The target was the ribosomal processing cysteine protease Prp: MINVSVQKDEIRVLGHSGYAPPGQDIVCAAVSTLTQGLIASIEGLTGDRPDYTIAPGVFILKIKDLSEKSKLLVDSFFLGICGVASTHPDYVRLV

The starting antibody Fv, numbered sequentially along each chain, was: VH: QVQLQQSDAELVKPGASVKISCKASGYDFKYQFFHWAKQKPEQGLEWIGYILGLGANIKYNEKFKGKATLTADKSSSTAYMQLNSLTSEDSAVYFCKRNDLEHWGQGTTLTVSS VL: DIQMTQSPASLSVSVGETVTITCRASENIYSDLAWYQQKQGKSPQLLVYADDNSADGVPSRFSGSGSGTQYSLKINSLQSEDFGSYYCQHDNLYQQTFGGGTRLEIK

Structure prediction before any mutation:
């Protein structure tokens, strides 16, 4: 199960889907694409230096001091996550 | 600390419309789902629907399509539910709640009478 | 659409007794079930989430169990503050369905 939460000043995406073995897990691949794509977009498309942690089963992004461009990218990322959770509710949960 | 503050009790005539508000504090409103439930006196809870604080993702219980309209205003951190064509069957306490299960508004009592 | 059937609708019991409240789902809900307590005139309060996880501050006499389509809330050694209404809820982001409720009254 992947748990997505929004805390006061950060977004967390924690856990593993368990949909399929590593290398075959399309749910984990979709979530990883969204999280890594968000960081790459903030770094490549804005002037912000995002404060984040990425590790196996862990994505944490501090959202407090982001520019308006980065906030729009975070909004887009969150809508993408909602889409994955909608199609795979047993493997991705918004908490 | 997360709080959900609902608008005051309403007394309205049949056929009117009412808009109930749910003001959120403590978390980023945009990334939270807000659910609404109905509870008639001495009866159970009925789920009405939800809306994402960004305003894009809305779903209704089929029983409430056409009766309820959900909106969200991210600038004021407030979710709204409008109830249309009111009848005495709409008299109830209405709750907003977050998708985290623990945070409920205090309830808004709606009384529809002539 | 998932339907939740909760039983019993009411119970009259004494302090110190043990009770079990059940909910049946119309299809497998994969332990996505919560239990609430509601006092008259108040908002529901979470007791148990994800089938068997106790919410913070909930006394250990409350426990959830179940799987698939059958779920139960057990209250061991009832206290006077435990009287009120109880609701199960199938809880996922895209649909929420409440059981019909159980009114727990003092005998």
């Amino acid at each position: 199960m992947i748990n997505v939460s929004v805390q006061k000043d950060e977004i967390r995406v924690l856990g593993h889907s368990g949909y399929a073995p590593p290398g075959q897990d399309i749910v984990c691949a979709a979530v990883s694409t969204l999280t890594q794509g968000l960081i790459a977009s903030i770094e490549g498309l804005t002037g912000d230096r995002p404060d984040y942690t990425i590790a196996p089963g862990v994505f944490i992004l501090k959202i407090k001091d982001l520019s308006e461009k980065s906030k729009l990218l975070v909004d887009s990322f969150f809508l993408g996550i909602c889409g994955v959770a909608s199609t795979h509710p047993d493997y991705v949960r918004l908490v | 600390q997360v709080q959900l503050q609902q608008s005051d009790a309403e007394l309205v005539k049949p056929g009117a419309s009412v808009k109930i508000s749910c003001k959120a504090s403590g978390y980023d409103f945009k990334y939270q789902f807000f659910h609404w439930a109905k509870q008639k006196p001495e009866q159970g809870l009925e789920w009405i629907g939800y809306i994402l604080g960004l305003g894009a993702n809305i779903k209704y219980n089929e029983k409430f399509k056409g009766k309820a309209t959900l909106t969200a205003d991210k600038s004021s951190s407030t979710a709204y539910m409008q109830l249309n064509s009111l009848t005495s069957e709409d008299s109830a306490v209405y709750f907003c709640k977050r998708n985290d299960l623990e945070h409920w508004g205090q309830g808004t009592t709606l009384t529809v009478s002539s | 659409d998932i339907q939740m059937t909760q039983s019993p609708a009411s119970l009259s019991v004494s302090v110190g007794e043990t009770v079990t409240i059940t909910c049946r789902a119309s299809e497998n809900i994969y332990s996505d079930l919560a239990w609430y307590q509601q006092k008259q005139g108040k908002s529901p309060q979470l007791l148990v989430y994800a089938d068997d996880n106790s919410a913070d501050g909930v006394p250990s006499r409350f426990s959830g169990s179940g799987s698939g389509t059958q779920y139960s809330l057990k209250i061991n050694s009832l206290q006077s503050e435990d009287f009120g209404s109880y609701y199960c809820q199938h809880d996922n982001l895209y649909q929420q369905t409440f059981g019909g409720g159980t009114r727990l009254e003092i005998k």

All structures and changes in binding were computed, not measured.

Trial 1 made heavy Y27→L/light L93→K. The tyrosine in CDR-H1 had grazed target V6, Q7 and K8, and the leucine in CDR-L3 had rested against target L94. With these edits, predicted association deteriorated, and the starting design remained the baseline. Heavy L27 found no steady contact, while light K93 lay against target R93. Trading a hydrophobic contact for a neighbor of like charge may have been costly, but neither edit was tested alone.

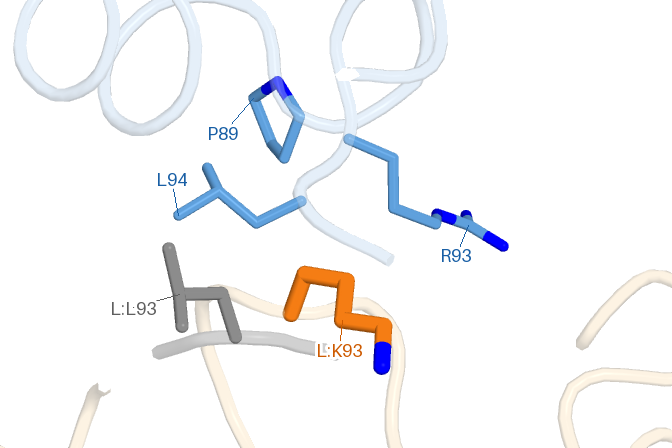
Light L93→K is shown near target P89, R93 and L94, with the old side chain gray, the new one orange and target residues blue. Here and below, any dashes link polar atoms that lie close in one sampled model; a bond that most other predictions lack is treated as absent in the text.

Trial 2 made light Y30→F, in CDR-L1, where the tyrosine had only brushed target D90. The variant showed essentially unchanged predicted binding and was not kept. The phenylalanine made no steady contact, and the lost hydroxyl had apparently contributed little.

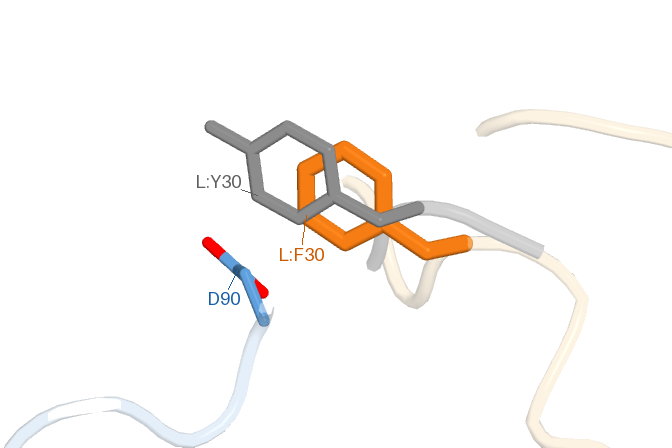
Light Y30→F is shown near target D90.

Trial 3 made heavy D28→H, in CDR-H1. The aspartate had made only glancing contact with target V6 and I63. In the presence of this edit, predicted binding was greatly enhanced, and the variant became the baseline. The histidine settled against target V6, K8 and I63 and hydrogen-bonded to the backbone of Q7 and K8. An imidazole offers both a flat face and polar nitrogens, which probably suited a site where hydrophobic side chains lay beside accessible backbone.

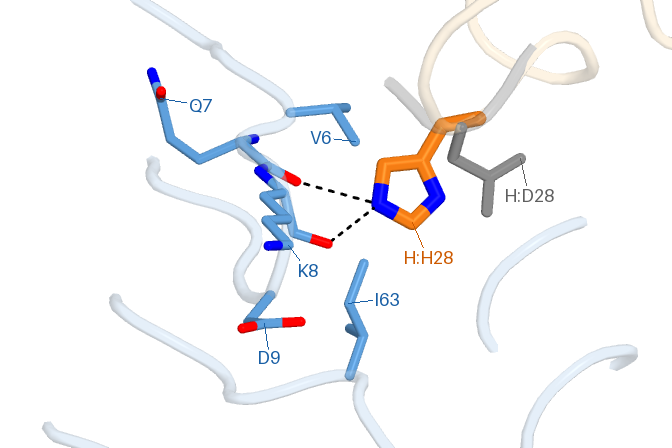
Heavy D28→H is shown with target V6, Q7, K8, D9 and I63.

Trial 4 made light D32→Y, replacing a CDR-L1 aspartate that had formed a salt bridge with target R93. The computed result was parity with the baseline, which stayed in place. The tyrosine lay against target P89 and R93 and hydrogen-bonded to the P89 backbone. These contacts may have made up for the salt bridge, so a negative charge did not seem essential here.

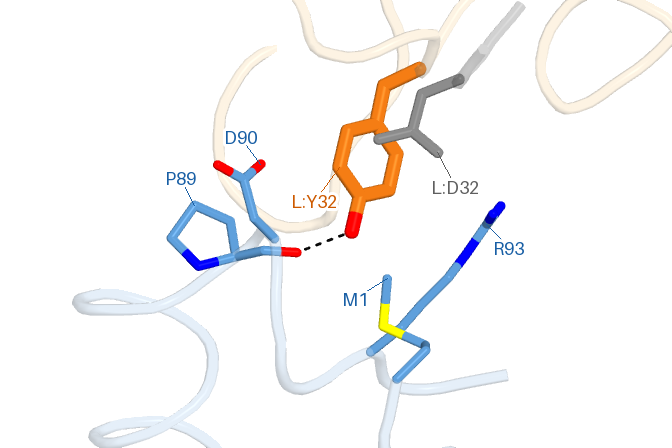
Light D32→Y is shown with target M1, P89, D90 and R93.

Trial 5 made heavy Y27→I/light D91→S. In the baseline, the tyrosine leaned on target K8, while the CDR-L3 aspartate had no steady target contact. The binder bearing both edits fell far short of the baseline in predicted binding and was dropped. Neither new residue engaged the target consistently. The ring's contact with K8 was the visible loss, although the aspartate might also have supported its own loop.

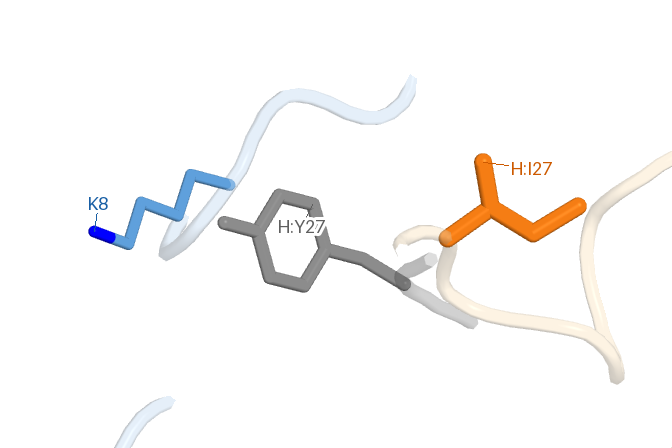
Heavy Y27→I is shown near target K8.

Trial 6 made heavy L54→T/light Y94→R. The CDR-H2 leucine had covered D75 and L79 on a target helix, and the CDR-L3 tyrosine had touched target A85 and P89. Taken together, the edits were predicted to disfavor binding, and neither was retained. The threonine lost steady contact, and the arginine kept only P89. New contacts of light N92 with target P89 and light L93 with target A85 did not compensate. Threonine was plausibly too short and polar to replace leucine, though the arginine may have shared the cost.

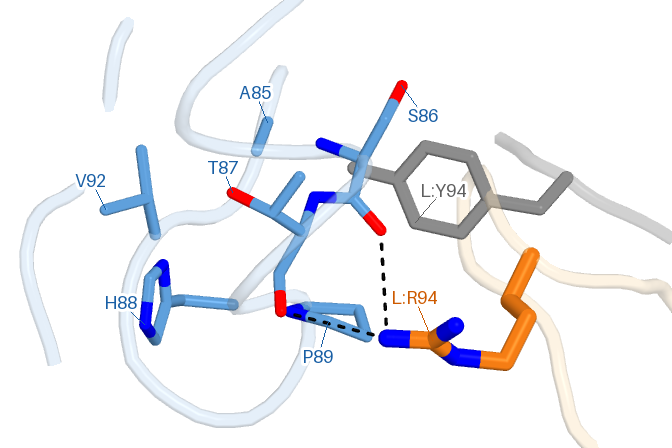
Light Y94→R is shown with target A85, S86, P89 and neighboring residues.

Trial 7 made heavy Y31→G/heavy L52→P. The CDR-H1 tyrosine had nestled among target V6, V74, D75 and F78, with a hydrogen bond to D75, and the CDR-H2 leucine had also touched F78. With these edits, predicted association deteriorated sharply, and the baseline stood. The variant could not be placed reliably on the target, so its contacts were unknown. Glycine removed a well-connected ring and proline could have distorted its loop; either might have been responsible.

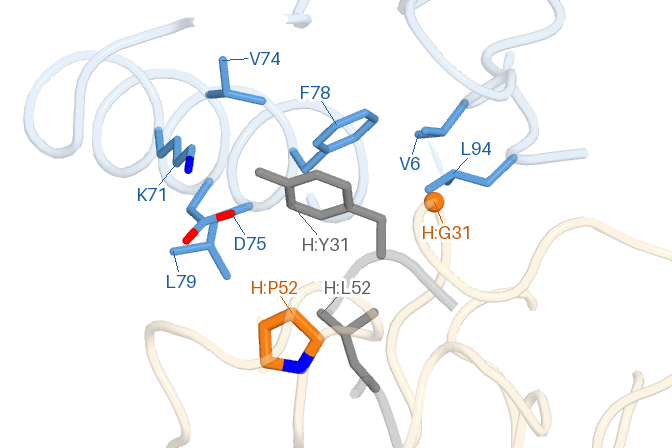
Heavy Y31→G/heavy L52→P is shown with target residues including V6, V74, D75 and F78.

Trial 8 made heavy F33→I/light Y30→K. The CDR-H1 phenylalanine had touched target F78, C82 and L94, and the tyrosine now lay against target D90. This variant showed better predicted binding, and both edits entered the baseline. The isoleucine retained C82 and L94, and the lysine stayed beside D90. Heavy L52 shifted from target F78 to L79 and C82, heavy Y50 gained a hydrogen bond to target S86, and light L93 left target L94. The smaller side chain may have let CDR-H2 settle differently on the helix, while lysine complemented an acidic neighbor. Their separate contributions were unresolved.

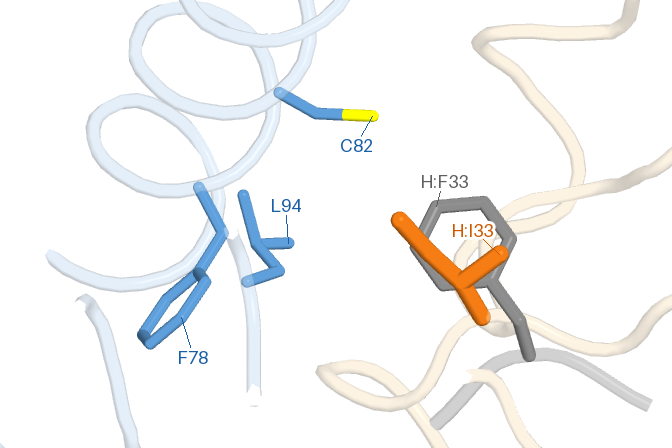
Heavy F33→I is shown with target F78, C82 and L94.

Trial 9 made heavy Y31→D alone, replacing the ring that touched target V6, V74, D75 and F78 and hydrogen-bonded to D75. In its presence, predicted binding was greatly diminished, and the edit was discarded. No dependable binding arrangement emerged. Aspartate would have put a negative charge near target D75 while leaving the hydrophobic patch uncovered. Along with the earlier glycine variant, this suggested that the tyrosine served as an anchor.

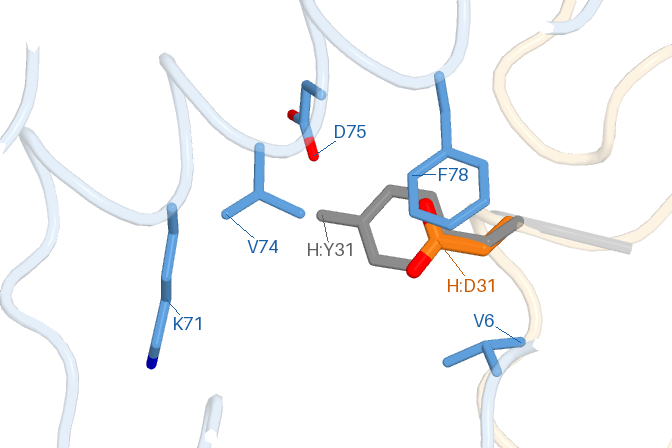
Heavy Y31→D, laid onto the earlier design's pose, is shown with target V6, K71, V74, D75 and F78.

Trial 10 made heavy H28→T. The histidine had fitted against target V6, K8 and I63 and bonded to the backbone of Q7 and K8. The computed result was a loss relative to the baseline, so histidine stayed. Threonine retained only V6, and neighboring heavy Y27 lost its contact with target K8. A short polar side chain apparently could not span the site as the ring had.

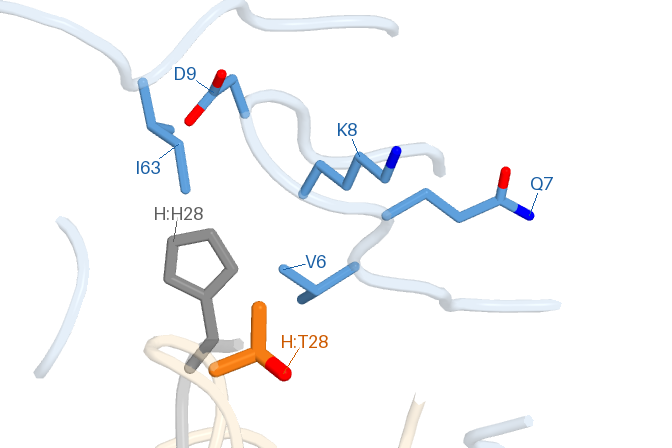
Heavy H28→T is shown with target V6, Q7, K8, D9 and I63.

Trial 11 made light L93→Y, where the leucine now touched target A85. The binder bearing it was predicted to perform like the baseline and was not adopted. The tyrosine kept A85 and reached target R93, while heavy I33 lost target C82. The position seemed to have room for a ring, with the gained and lost contacts perhaps canceling.

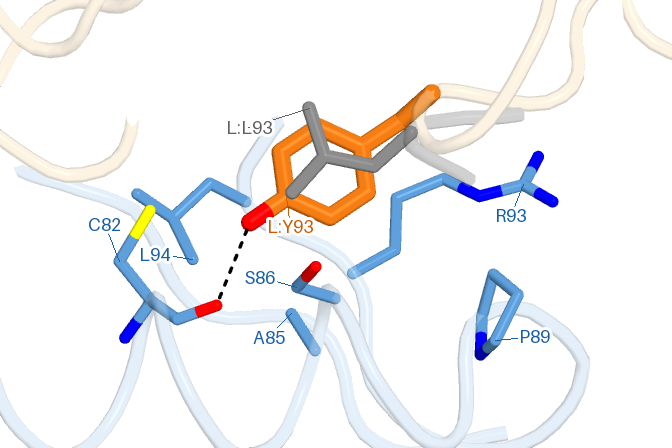
Light L93→Y is shown with target residues including C82, A85 and R93.

Trial 12 made light S31→N/light D32→N/light Y94→V. The serine had skimmed target R93, the aspartate had paired with R93 while sitting close to the like-charged target D90, and the tyrosine had touched target P89. Taken together, the edits were predicted to favor binding, and all were carried into the baseline. Light N31 had no steady contact, light N32 hydrogen-bonded to D90, and light V94 fitted against target S86 and P89. The neutral amide may have helped by turning repulsion into a hydrogen bond, and valine by fitting the helix end, but no edit was isolated.

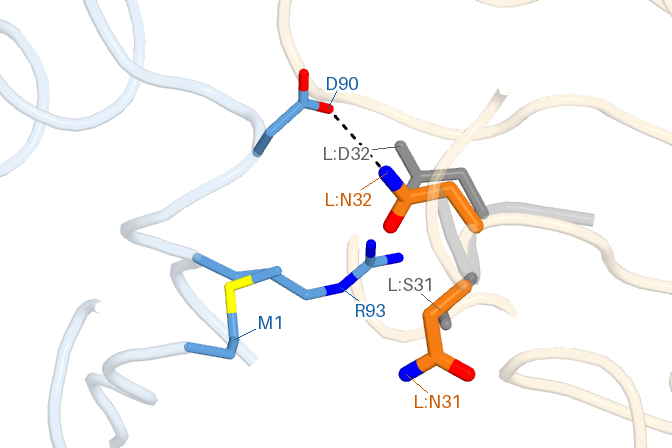
Light D32→N/light S31→N is shown with target M1, D90 and R93.

Trial 13 made heavy H28→D/light V94→F. The histidine had engaged target V6, K8, I63 and the nearby backbone, and the valine had touched target S86 and P89. With these edits, predicted association deteriorated greatly, and both were rejected. The aspartate made no steady contact, while the phenylalanine lay against target C82, A85 and S86. Heavy I33, Y50 and L52 lost their respective contacts with target C82, S86 and L79. The reversal at heavy 28 was a likely cause, given trial 3, though the phenylalanine may also have crowded the helix.

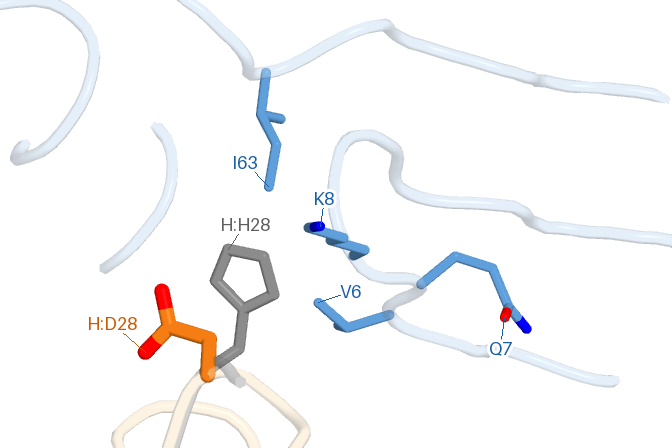
Heavy H28→D is shown with target V6, Q7, K8 and I63.

Trial 14 made heavy H28→T/light K30→D/light D91→S. The histidine had occupied its site by target V6, K8 and I63, and the lysine had touched target D90 and hydrogen-bonded to target Y91. Light D91 by now held target R93 through a salt bridge and a backbone hydrogen bond. The variant showed much poorer predicted binding and was set aside. The threonine only grazed the site, light D30 faced the like charge of D90, and the serine lost R93. Heavy K30 gained contact with target D75, but other contacts along that helix disappeared. Threonine alone had cost less in an earlier baseline, so the charge changes probably added to the loss.

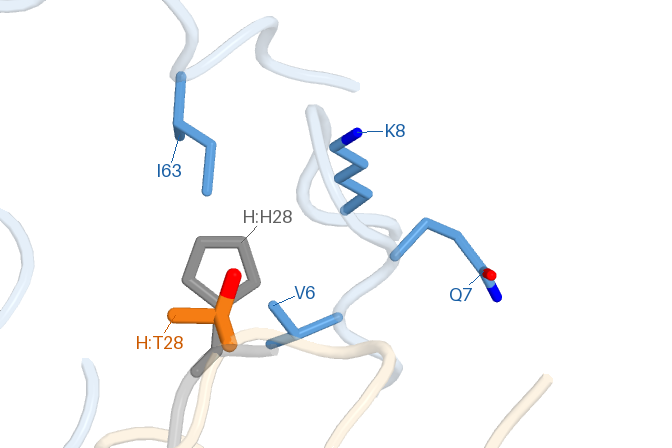
Heavy H28→T is shown with target V6, Q7, K8 and I63.

Trial 15 made heavy L54→T/heavy L101→Y. The first leucine had covered target D75 and L79, whereas the second, in CDR-H3, had no steady target contact. In the presence of this pair, predicted binding was greatly diminished, and the baseline was kept. The tyrosine lay against target R93 and hydrogen-bonded to it, and heavy D100 reached target V95. However, the threonine again lost hold of the helix, and heavy I33, Y50 and L52 lost contacts there too. Both variants carrying heavy T54 had fared worse, which implicated it without isolating it.

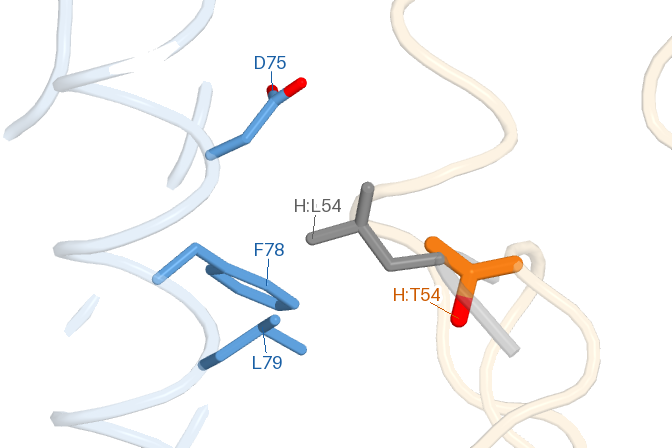
Heavy L54→T is shown with target D75, F78 and L79.

Trial 16 made heavy H28→S/heavy I33→M. The histidine had bridged target V6, K8 and I63 while bonding to the Q7 and K8 backbone, and the isoleucine had touched target C82 and L94. The computed result was a large loss relative to the baseline, and neither edit was kept. Serine retained only V6, whereas methionine preserved both of isoleucine's contacts. Heavy N99 gained contact with target L94, but heavy L52 and N57 lost target L79, and the salt bridge from light D91 to target R93 broke. Removal of the imidazole was the likelier cause, although methionine may have disturbed its neighbors.

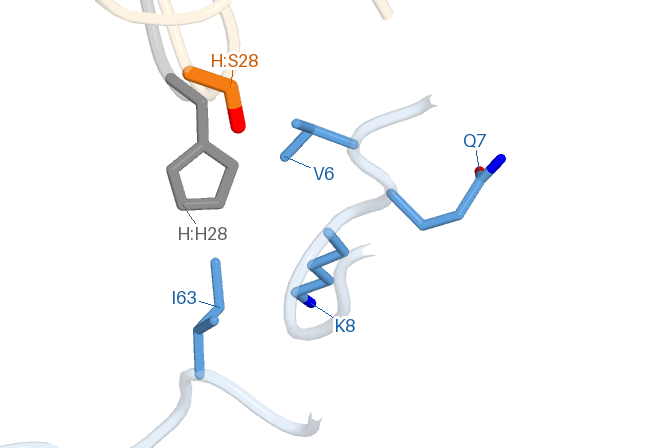
Heavy H28→S is shown with target V6, Q7, K8 and I63.

The best design overall came from trial 12 and carried heavy D28→H/heavy F33→I/light Y30→K/light S31→N/light D32→N/light Y94→V. It was predicted to bind far better than the start, with a confidently modelled interface.

Its sequence was: VH: QVQLQQSDAELVKPGASVKISCKASGYHFKYQIFHWAKQKPEQGLEWIGYILGLGANIKYNEKFKGKATLTADKSSSTAYMQLNSLTSEDSAVYFCKRNDLEHWGQGTTLTVSS VL: DIQMTQSPASLSVSVGETVTITCRASENIKNNLAWYQQKQGKSPQLLVYADDNSADGVPSRFSGSGSGTQYSLKINSLQSEDFGSYYCQHDNLVQQTFGGGTRLEIK

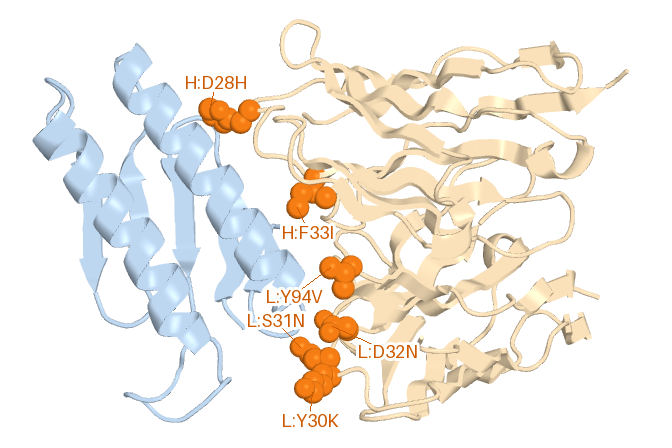
The final complex is shown with the target pale blue, the binder pale orange and side chains that differ from the start as orange spheres.

The predictions most clearly favored two rings in CDR-H1: histidine at heavy 28, against target V6, K8, I63 and the Q7 and K8 backbone, and tyrosine at heavy 31, among target V6, V74, D75 and F78. Beside them, heavy Y27 touched target K8 and heavy K30 paired with target D75. Along the target helix, the preferred design placed aliphatic side chains at heavy 33, 52 and 54 over C82, L79 and nearby L94, with hydrogen bonds from heavy Y50 and N57.

On the light chain, the predictions favored lysine at 30 and a neutral amide at 32 near target D90, aspartate at 91 opposite target R93, and valine at 94 by target S86 and P89, although this evidence came from combined edits. Light 93 accepted leucine or tyrosine. The predictions argued against short or acidic replacements at heavy 28 and 31 and, less certainly, against aliphatic residues at heavy 27, threonine at heavy 54, and like charges beside target D90 or R93.